# Side-chain swaps in a minibinder against a MORN repeat protein

The binder covers a surface made mostly of strands and loops on a MORN repeat variant from Flavobacteriaceae, where aromatic side chains lie among charged ones. The 82-residue starting design lays its second helix across this surface and pairs its last strand with a target strand. All structures and binding outcomes here are computed predictions, not measurements.

Target: MKKLLLILVLILFNHISAQEIKEVEMCDLKFETNSDSTEMTVYKNEKLLSGKYKISGVFPGQYSLTEFINGKAEGKAETFYEGVRIREKYFINGLPNGLWIEYDDTGKTIMRKIPYSNGIFHGIAWSYGNDSETYYWYGRIVSKDEYEKYQKN

Starting binder: MVDVWEVALSFYAKVMSLKEGEEATLRVEFDDGVTLEVKAKKENGKVKLRVRTEGEGFRRALKVLQNIMDLFMSQPSEIEFS

In silico complex, binder last:
């Protein structure tokens, strides 16, 4: 009984410690994408970032919450301005992926959608101000008709 | 009205057309004296970006810089601040 309780406490303590958020300033970071564009890696003082970070921006009131695995952003990253989430980003193996969303300063109105696949624009982009869609096919802008044709193949 | 995404895309397109050793500079001055300067140089097949900001940031400068960094993180590049 006592040994089982101690084991459970140790497991919980290690879990809590593993979720600790580290703090850095963006201006102390180096961002490097390799020559074949398969990895983007983030360093501080020549050391890879690893774990969960609050990255303070170069401007007051801005920060991002991002997780790194061996210097490479992974999963959802969120940007805040004056306590309001203004951006959602997604990463796989250090590269942009999925639908990135930009909000207005209230965090309630979507202002822009930017679709990524493996670091490249791919999908339907949209901007509120122009109320227009842009169709990307593996980094190239195409017409709506071309986009729909390519999807069928 | 200046679109912070279009500013970043315009600079991105300019930089991506650079030949080896060529340079491009984006300089934007915002109200209240906030400035953003991004110097890009094509070197050894990579884009080297140096980012300098002065003044206390506003959302427009933040958005331009964020969009620039987002565009270049998928290209052979190095981004550093000064």
């Amino acid at each position: 009984m006592k040994k089982l309780l101690l084991i459970l406490v140790l497991i919980l303590f290690n879990h809590i410690s593993a979720q600790e958020i580290k703090e850095v300033e963006m201006c102390d970071l180096k961002f490097e994408t390799n020559s074949d564009s398969t990895e983007m890696t983030v360093y501080k003082n020549e050391k890879l970032l690893s774990g969960k970070y609050k990255i303070s921006g170069v401007f007051p009131g801005q920060y991002s919450l991002t997780e790194f695995i061996n210097g490479k952003a992974e999963g959802k990253a969120e940007t805040f301005y004056e306590g309001v989430r203004i951006r959602e980003k997604y990463f796989i193996n250090g590269l942009p992926n999925g639908l990135w969303i930009e909000y207005d300063d209230t965090g309630k109105t979507i202002m822009r959608k930017i679709p990524y696949s493996n670091g490249i624009f791919h999908g339907i982009a949209w901007s509120y101000g122009n109320d227009s869609e842009t169709y990307y096919w593996y980094g190239r802008i195409v017409s709506k008709d071309e986009y729909e044709k390519y999807q069928k193949n | 009205m200046v679109d912070v995404w279009e500013v970043a895309l315009s600079f991105y397109a300019k930089v991506m057309s650079l030949k080896e050793g060529e340079e491009a500079t984006l300089r934007v001055e915002f109200d209240d004296g906030v400035t953003l300067e991004v110097k890009a140089k094509k070197e050894n097949g990579k884009v080297k970006l140096r980012v300098r900001t002065e003044g206390e940031g506003f959302r427009r400068a933040l958005k331009v810089l964020q969009n620039i960094m987002d565009l270049f993180m998928s290209q052979p590049s190095e981004i550093e601040f000064s």

Every swap is in the binder, and each candidate is built on and compared with the current lead, initially the starting design.

## The last strand, helix 2 and nearby loops

P76M with F81M ranks far lower. In the lead, loop residue P76 rests on target S35, and F81, on the last strand, lies against target M26 and C27. The candidate cannot be placed reliably on the target. Trading rigid rings for flexible methionines may loosen both ends of the strand, though neither swap is tested alone.

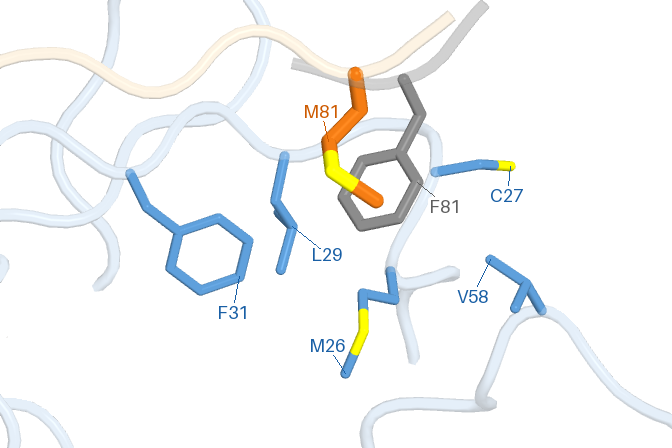
F81M overlaid on the earlier pose near M26, C27 and F31, with the old side chain gray, the new one orange and target residues blue. Only one of the repeated predictions is pictured each time, with dashes for its possible hydrogen bonds; the text counts only contacts that most of the models share.

T53A plus M69E is predicted to destabilize the complex, and its placement is uncertain. T53, on strand 3, only grazes target V58, whereas M69, on helix 2, nestles against target M26 and F31. A carboxylate on that greasy patch is the likelier problem, since it would shed water with little in return.

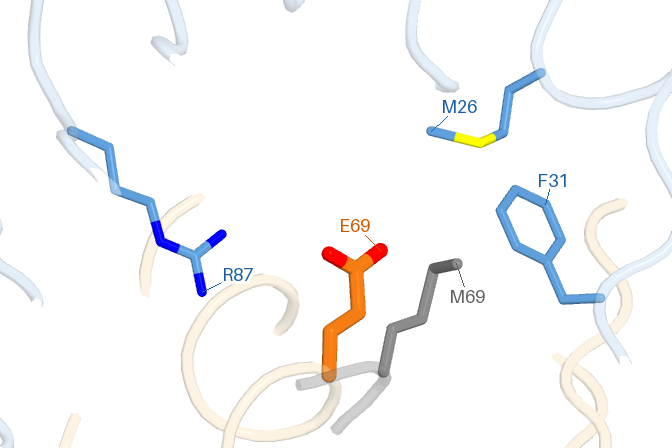
M69E with target M26, F31 and R87.

The modelled interface deteriorates sharply with T53I and E56L. Binder T53 has just that light touch on target V58, and loop residue E56 has no lasting partner. Both replacements are more hydrophobic, but no dependable binding mode emerges, and the old contacts don't explain the drop.

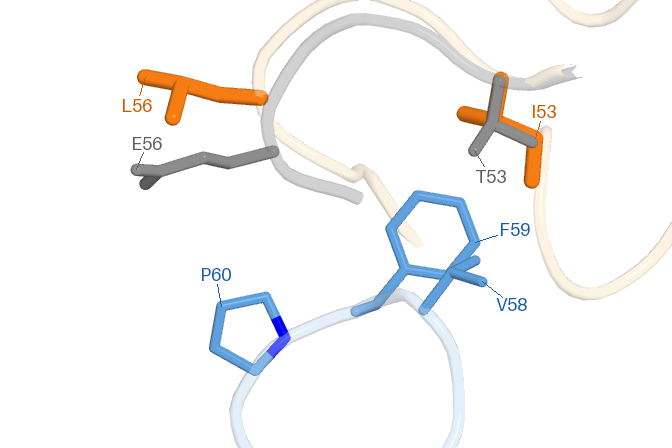
T53I and E56L near target V58, F59 and P60.

E78A alone is far inferior by the score. On the last strand, E78 lies against target K30 and E32, forming a salt bridge with the lysine despite the nearby like charge. Alanine offers neither the reach nor the charge, and it favors strands poorly. Any of these could explain why the model no longer settles on a pose.

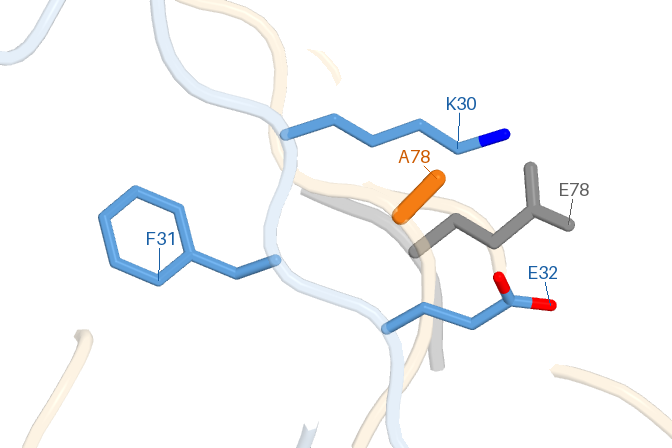
E78A overlaid on the earlier pose beside target K30, F31 and E32.

Combining D70E and F81D ranks much lower, with no trustworthy pose. D70, on helix 2, bridges to target R87 and K89 while resting on W100. Glutamate keeps the charge but pushes it farther out. Aspartate at binder position 81 puts a charge where a ring met target M26 and C27. Either could be costly.

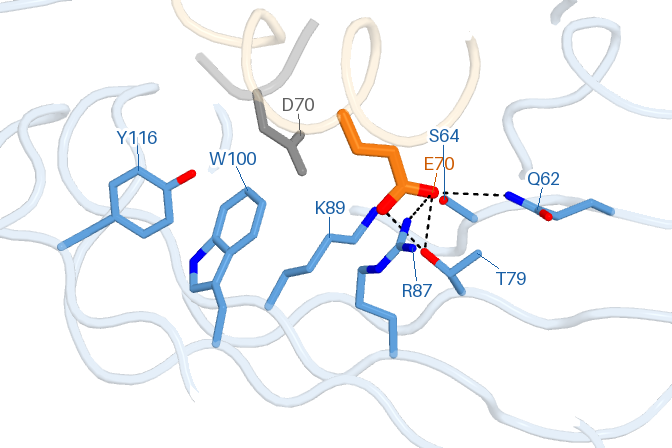
D70E among target R87, K89, W100 and Y116.

## The end of helix 2 and its neighbors

S74G together with Q75V is predicted to stabilize the complex greatly. At the helix end, G74 keeps the backbone hydrogen bond to target S37 but gives up serine's hydrogen bond and packing with target G119. V75, like the glutamine before it, only brushes target T33 and S37.

Elsewhere, binder D70 gains a backbone hydrogen bond to target Y116, while binder D3, N67 and M69 lose their contacts with target R112, R87 and M26, respectively. Glycine may let the helix end settle more comfortably, but the credit belongs to the pair, which becomes the current lead.

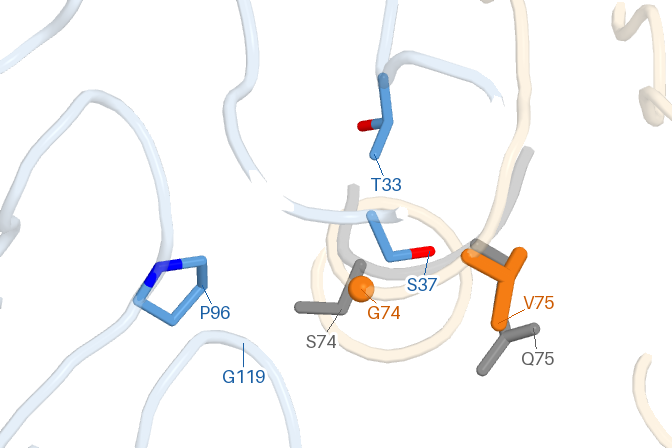
S74G and Q75V near target T33, S37 and G119.

The candidate carrying M73L and V75T is much inferior by the score and has no well-defined placement. Binder M73 reaches target M40, P96 and W100, and its backbone hydrogen-bonds to T33. Shorter, branched leucine may fit that hollow poorly. Binder position 75 has little contact to lose, although threonine could alter the loop.

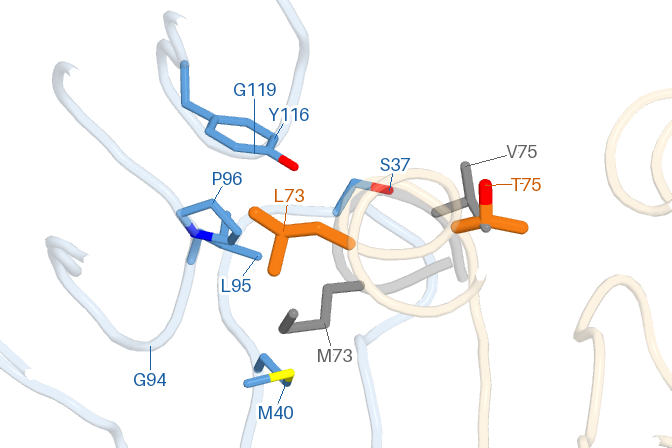
M73L and V75T overlaid on the earlier pose near target S37, M40 and P96.

With K46E and D70N, the modelled interface deteriorates severely, leaving the pose unresolved. K46, on strand 3, forms a salt bridge with target E32 and touches N34, while binder D70 pairs with target R87. One swap turns attraction into repulsion and the other neutralizes a charge, so lost electrostatic pairing is a reasonable inference.

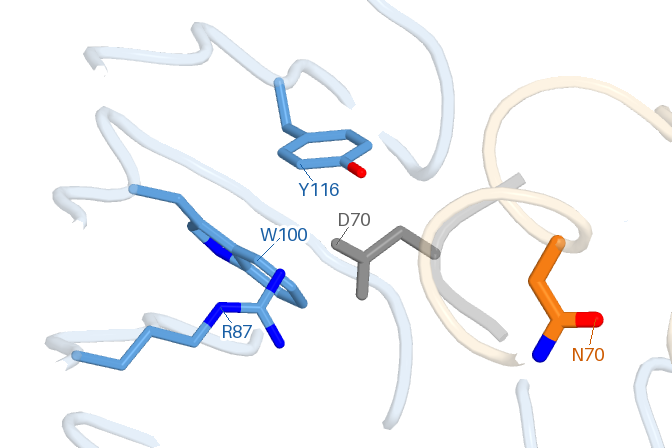
D70N overlaid on the earlier pose with target R87, W100 and Y116.

L62F and L71F together rank far lower. These helix 2 leucines sit against the target, L62 on F59 and Q62, and L71 on F121. Aromatic partners might seem to invite more rings, but phenylalanine is bulkier and may crowd either site. The model finds no convincing arrangement.

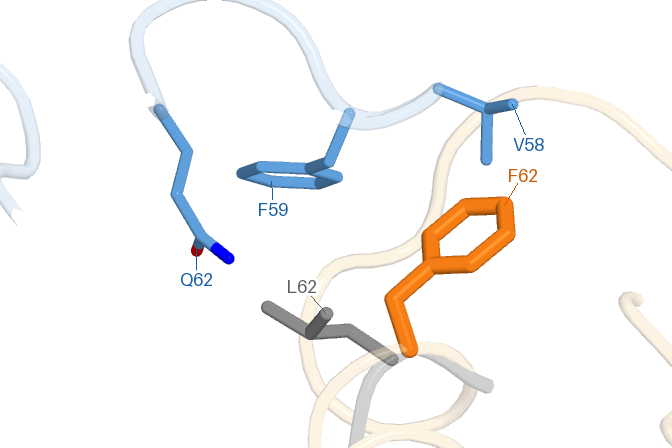
L62F beside target V58, F59 and Q62.

## The strand pairing and helix 1

E78T with I79S is predicted to destabilize the complex strongly, and no reliable pose remains. Threonine suits strands but cannot reproduce E78's salt bridge to target K30. Binder I79 meets target F31 through both backbone hydrogen bonding and side-chain packing. Serine could keep the former, but would probably leave the ring poorly covered.

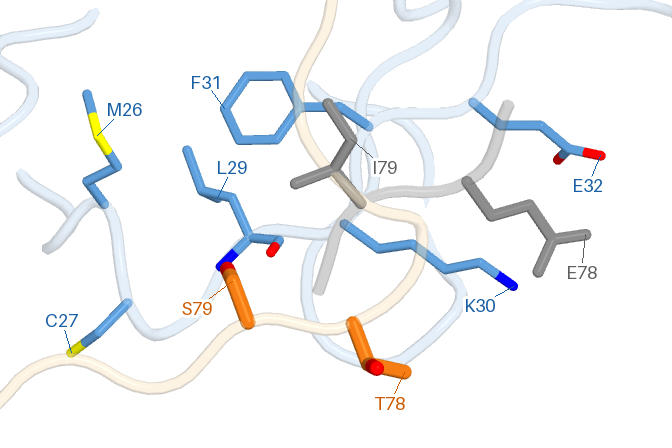
E78T and I79S overlaid on the earlier pose along target K30, F31 and E32.

V15A proves far inferior by the score, and its binding mode is unclear. This helix 1 valine has no persistent target contact, so the interface offers no explanation. The smaller alanine may weaken the binder's own packing.

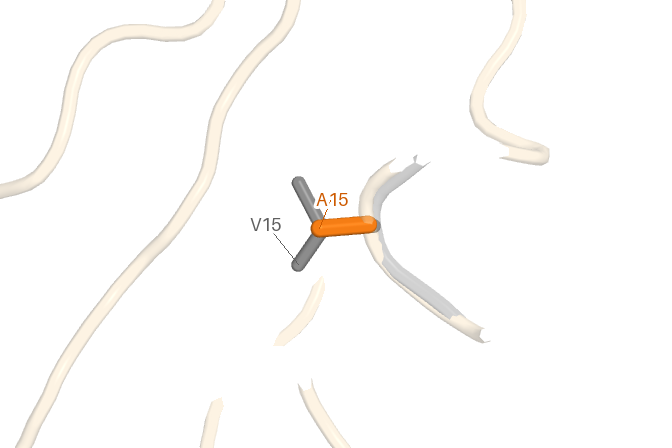
V15A, with no target residue close enough to draw.

## Helix 2 and the binder's loops

The modelled interface improves with F58N and L62M. Loop residue F58 lay on target F59 and P60, and asparagine leaves that patch. M62 keeps leucine's contact with target Q62 but exchanges F59 for Y81. Binder M69 regains target M26, while hydrogen bonds from binder Q66 to target Q62 and binder D70 to target Y116 disappear.

Flexible methionine may reach toward the tyrosine without phenylalanine's bulk, though its contribution is not isolated. Both swaps enter the current lead.

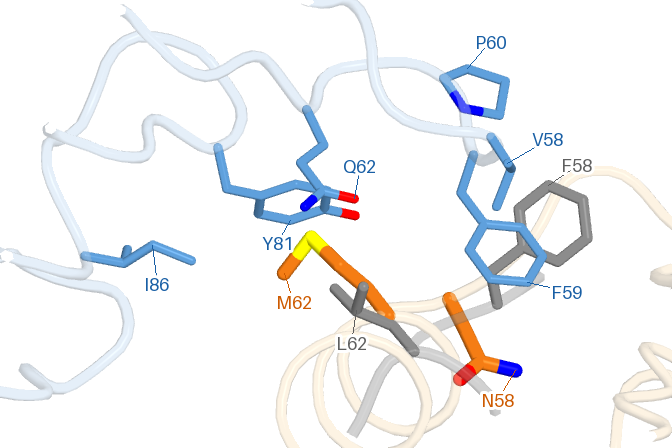
L62M and F58N near target F59, P60, Q62 and Y81.

G45E ranks about level with the lead and is not kept. Neither residue makes a sustained target contact from this loop, so the added charge presumably faces water.

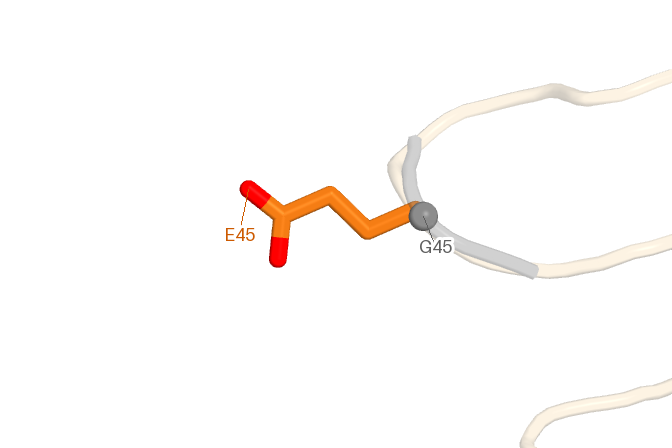
G45E, with no target residue within drawing range.

Pairing R59M with P76N ranks much lower. On helix 2, M59 still lies against target Y81 and D105 and adds I86, but arginine's salt bridge to D105 is gone. N76 stays on target S35 and adds a backbone hydrogen bond to S37. Binder K63 also picks up target E102 and the Y103 backbone, and binder N67 bonds to target R87. These gains apparently fail to offset the lost charge pair, the lost proline rigidity, or both.

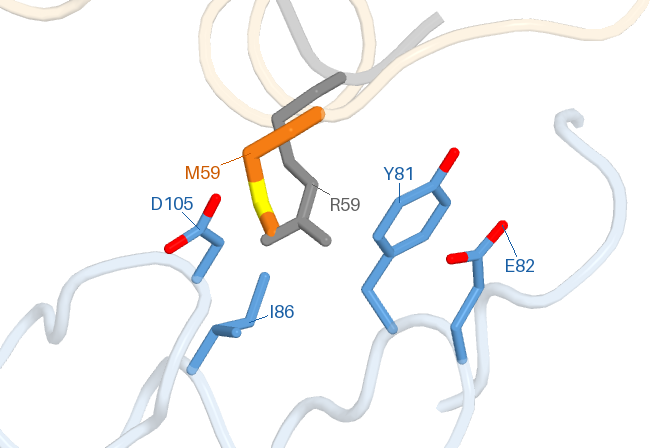
R59M with target Y81, I86 and D105.

N67Y is superior by the score and joins the current lead. In the preceding lead, this helix 2 asparagine has no stable partner. Tyrosine reaches target E102, both lying against it and hydrogen-bonding to it, which plausibly explains the gain. Binder M62 also picks up target F59, while binder M69 loses target M26.

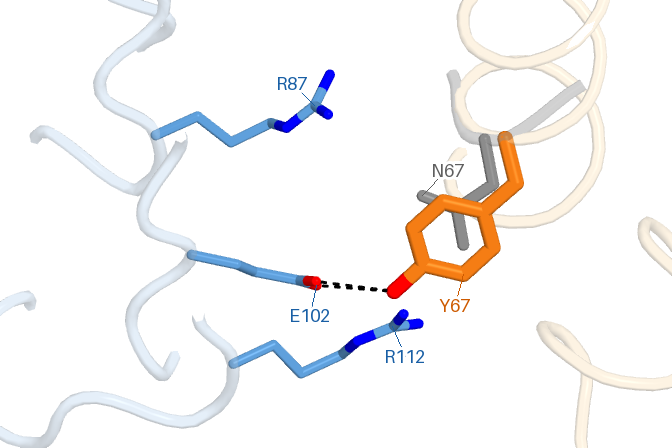
N67Y near target R87, E102 and R112.

F72L is predicted to destabilize the complex. At this helix 2 position, both side chains merely skim target T33, so the contacts don't account for the result. The larger ring may help support the helix within the binder.

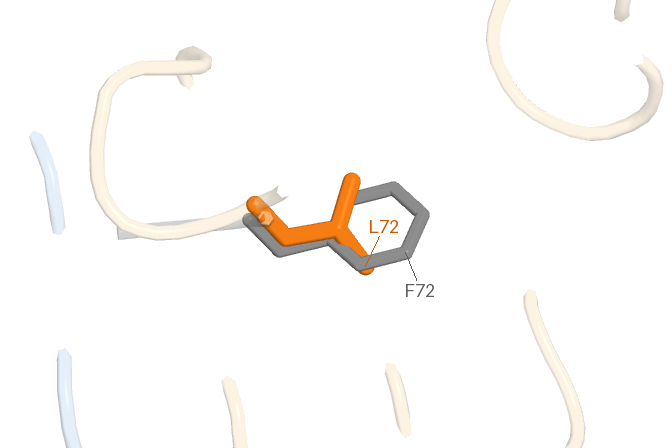
F72L, with no target residue near enough to show.

With G74D, the modelled interface deteriorates. Binder G74 lightly touches target T33, S37, G119 and I120, whereas aspartate grazes T33, T38 and G119 without finding a salt bridge. Binder M69 and M73 gain target M26 and W100, respectively, and binder K46 trades packing on target N34 for a hydrogen bond. Binder W5, however, loses target F121. The helix end seems to prefer glycine's small size and backbone freedom.

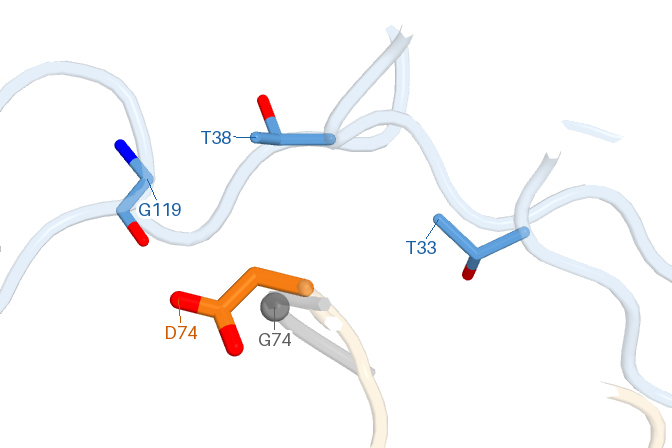
G74D beside target T33, T38 and G119.

## The rim around target F59 and K30

G55V with A61S is inferior by the score. Binder loop position 55 shifts its faint contact from target F59 to V58, and serine on helix 2 loses A61's packing on F59. Binder V34 and T53 also leave that ring. Binder M62 exchanges target Y81 for V58, and binder M69 regains target M26. Uncovering target F59 is a plausible cause, whichever swap drives it.

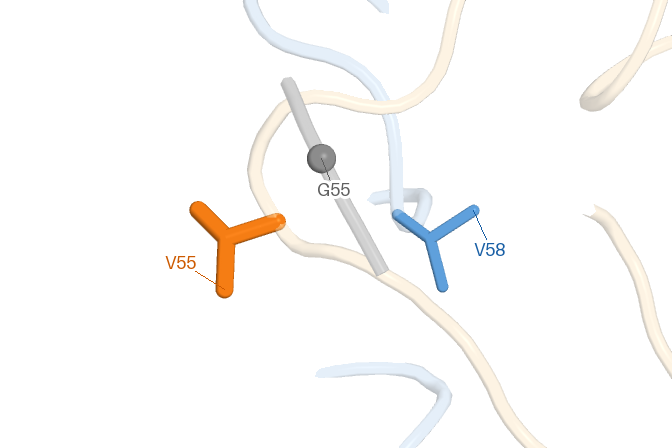
G55V near target V58, with the old binder overlaid on the new pose.

E80T leaves the predicted stability essentially unchanged and is not adopted. On the last strand, threonine still lies against target K30 but loses the salt bridge. Binder K46 and E78 also lose packing on target N34 and E32, respectively. E78's remaining bridge to the same lysine may make the one from position 80 dispensable.

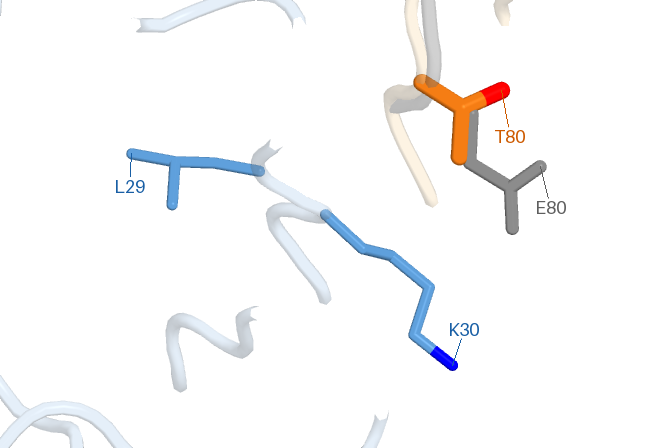
E80T beside target L29 and K30.

## The whole interface

The best design carries F58N, L62M, N67Y, S74G and Q75V. It ranks far higher than the start, and its interface is modelled with confidence.

Final binder: MVDVWEVALSFYAKVMSLKEGEEATLRVEFDDGVTLEVKAKKENGKVKLRVRTEGEGNRRAMKVLQYIMDLFMGVPSEIEFS

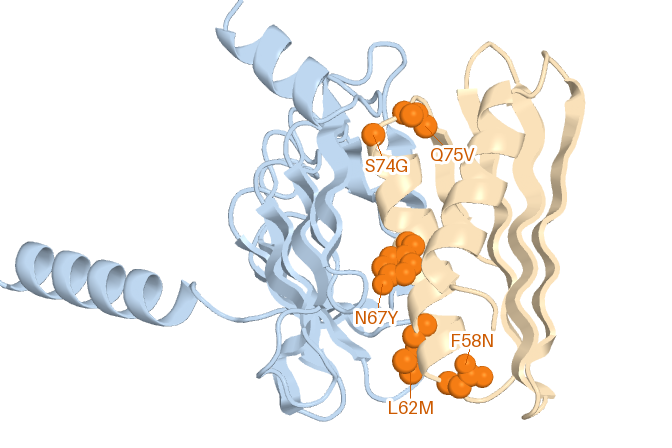
The final complex, with the target pale blue, the binder pale orange and side chains changed from the start as orange spheres.

The predictions favor a last strand whose backbone, at binder S77 and I79, pairs with target T33 and F31. Hydrophobic I79, F81 and M69 cover target F31, with F81 also reaching target M26, C27 and V58. Binder M73 sits against target M40 and P96, W5 and L71 meet target F121, and V34, T53, A61 and M62 surround target F59.

The favored charge pairs are binder E78 with target K30, K46 with target E32, R59 with target D105, and D70 with target R87. Only E78 is tested alone among these, and its neighbor E80 is more tolerant. The models also prefer tyrosine at binder position 67, facing target E102, and glycine at 74. Valine at 75, asparagine at 58 and methionine at 62 are supported only as members of pairs.

The predictions argue against putting charges on the hydrophobic patch or at the end of helix 2, enlarging both helix leucines to rings, and shrinking binder V15 or F72, which matter despite having little or no contact with the target.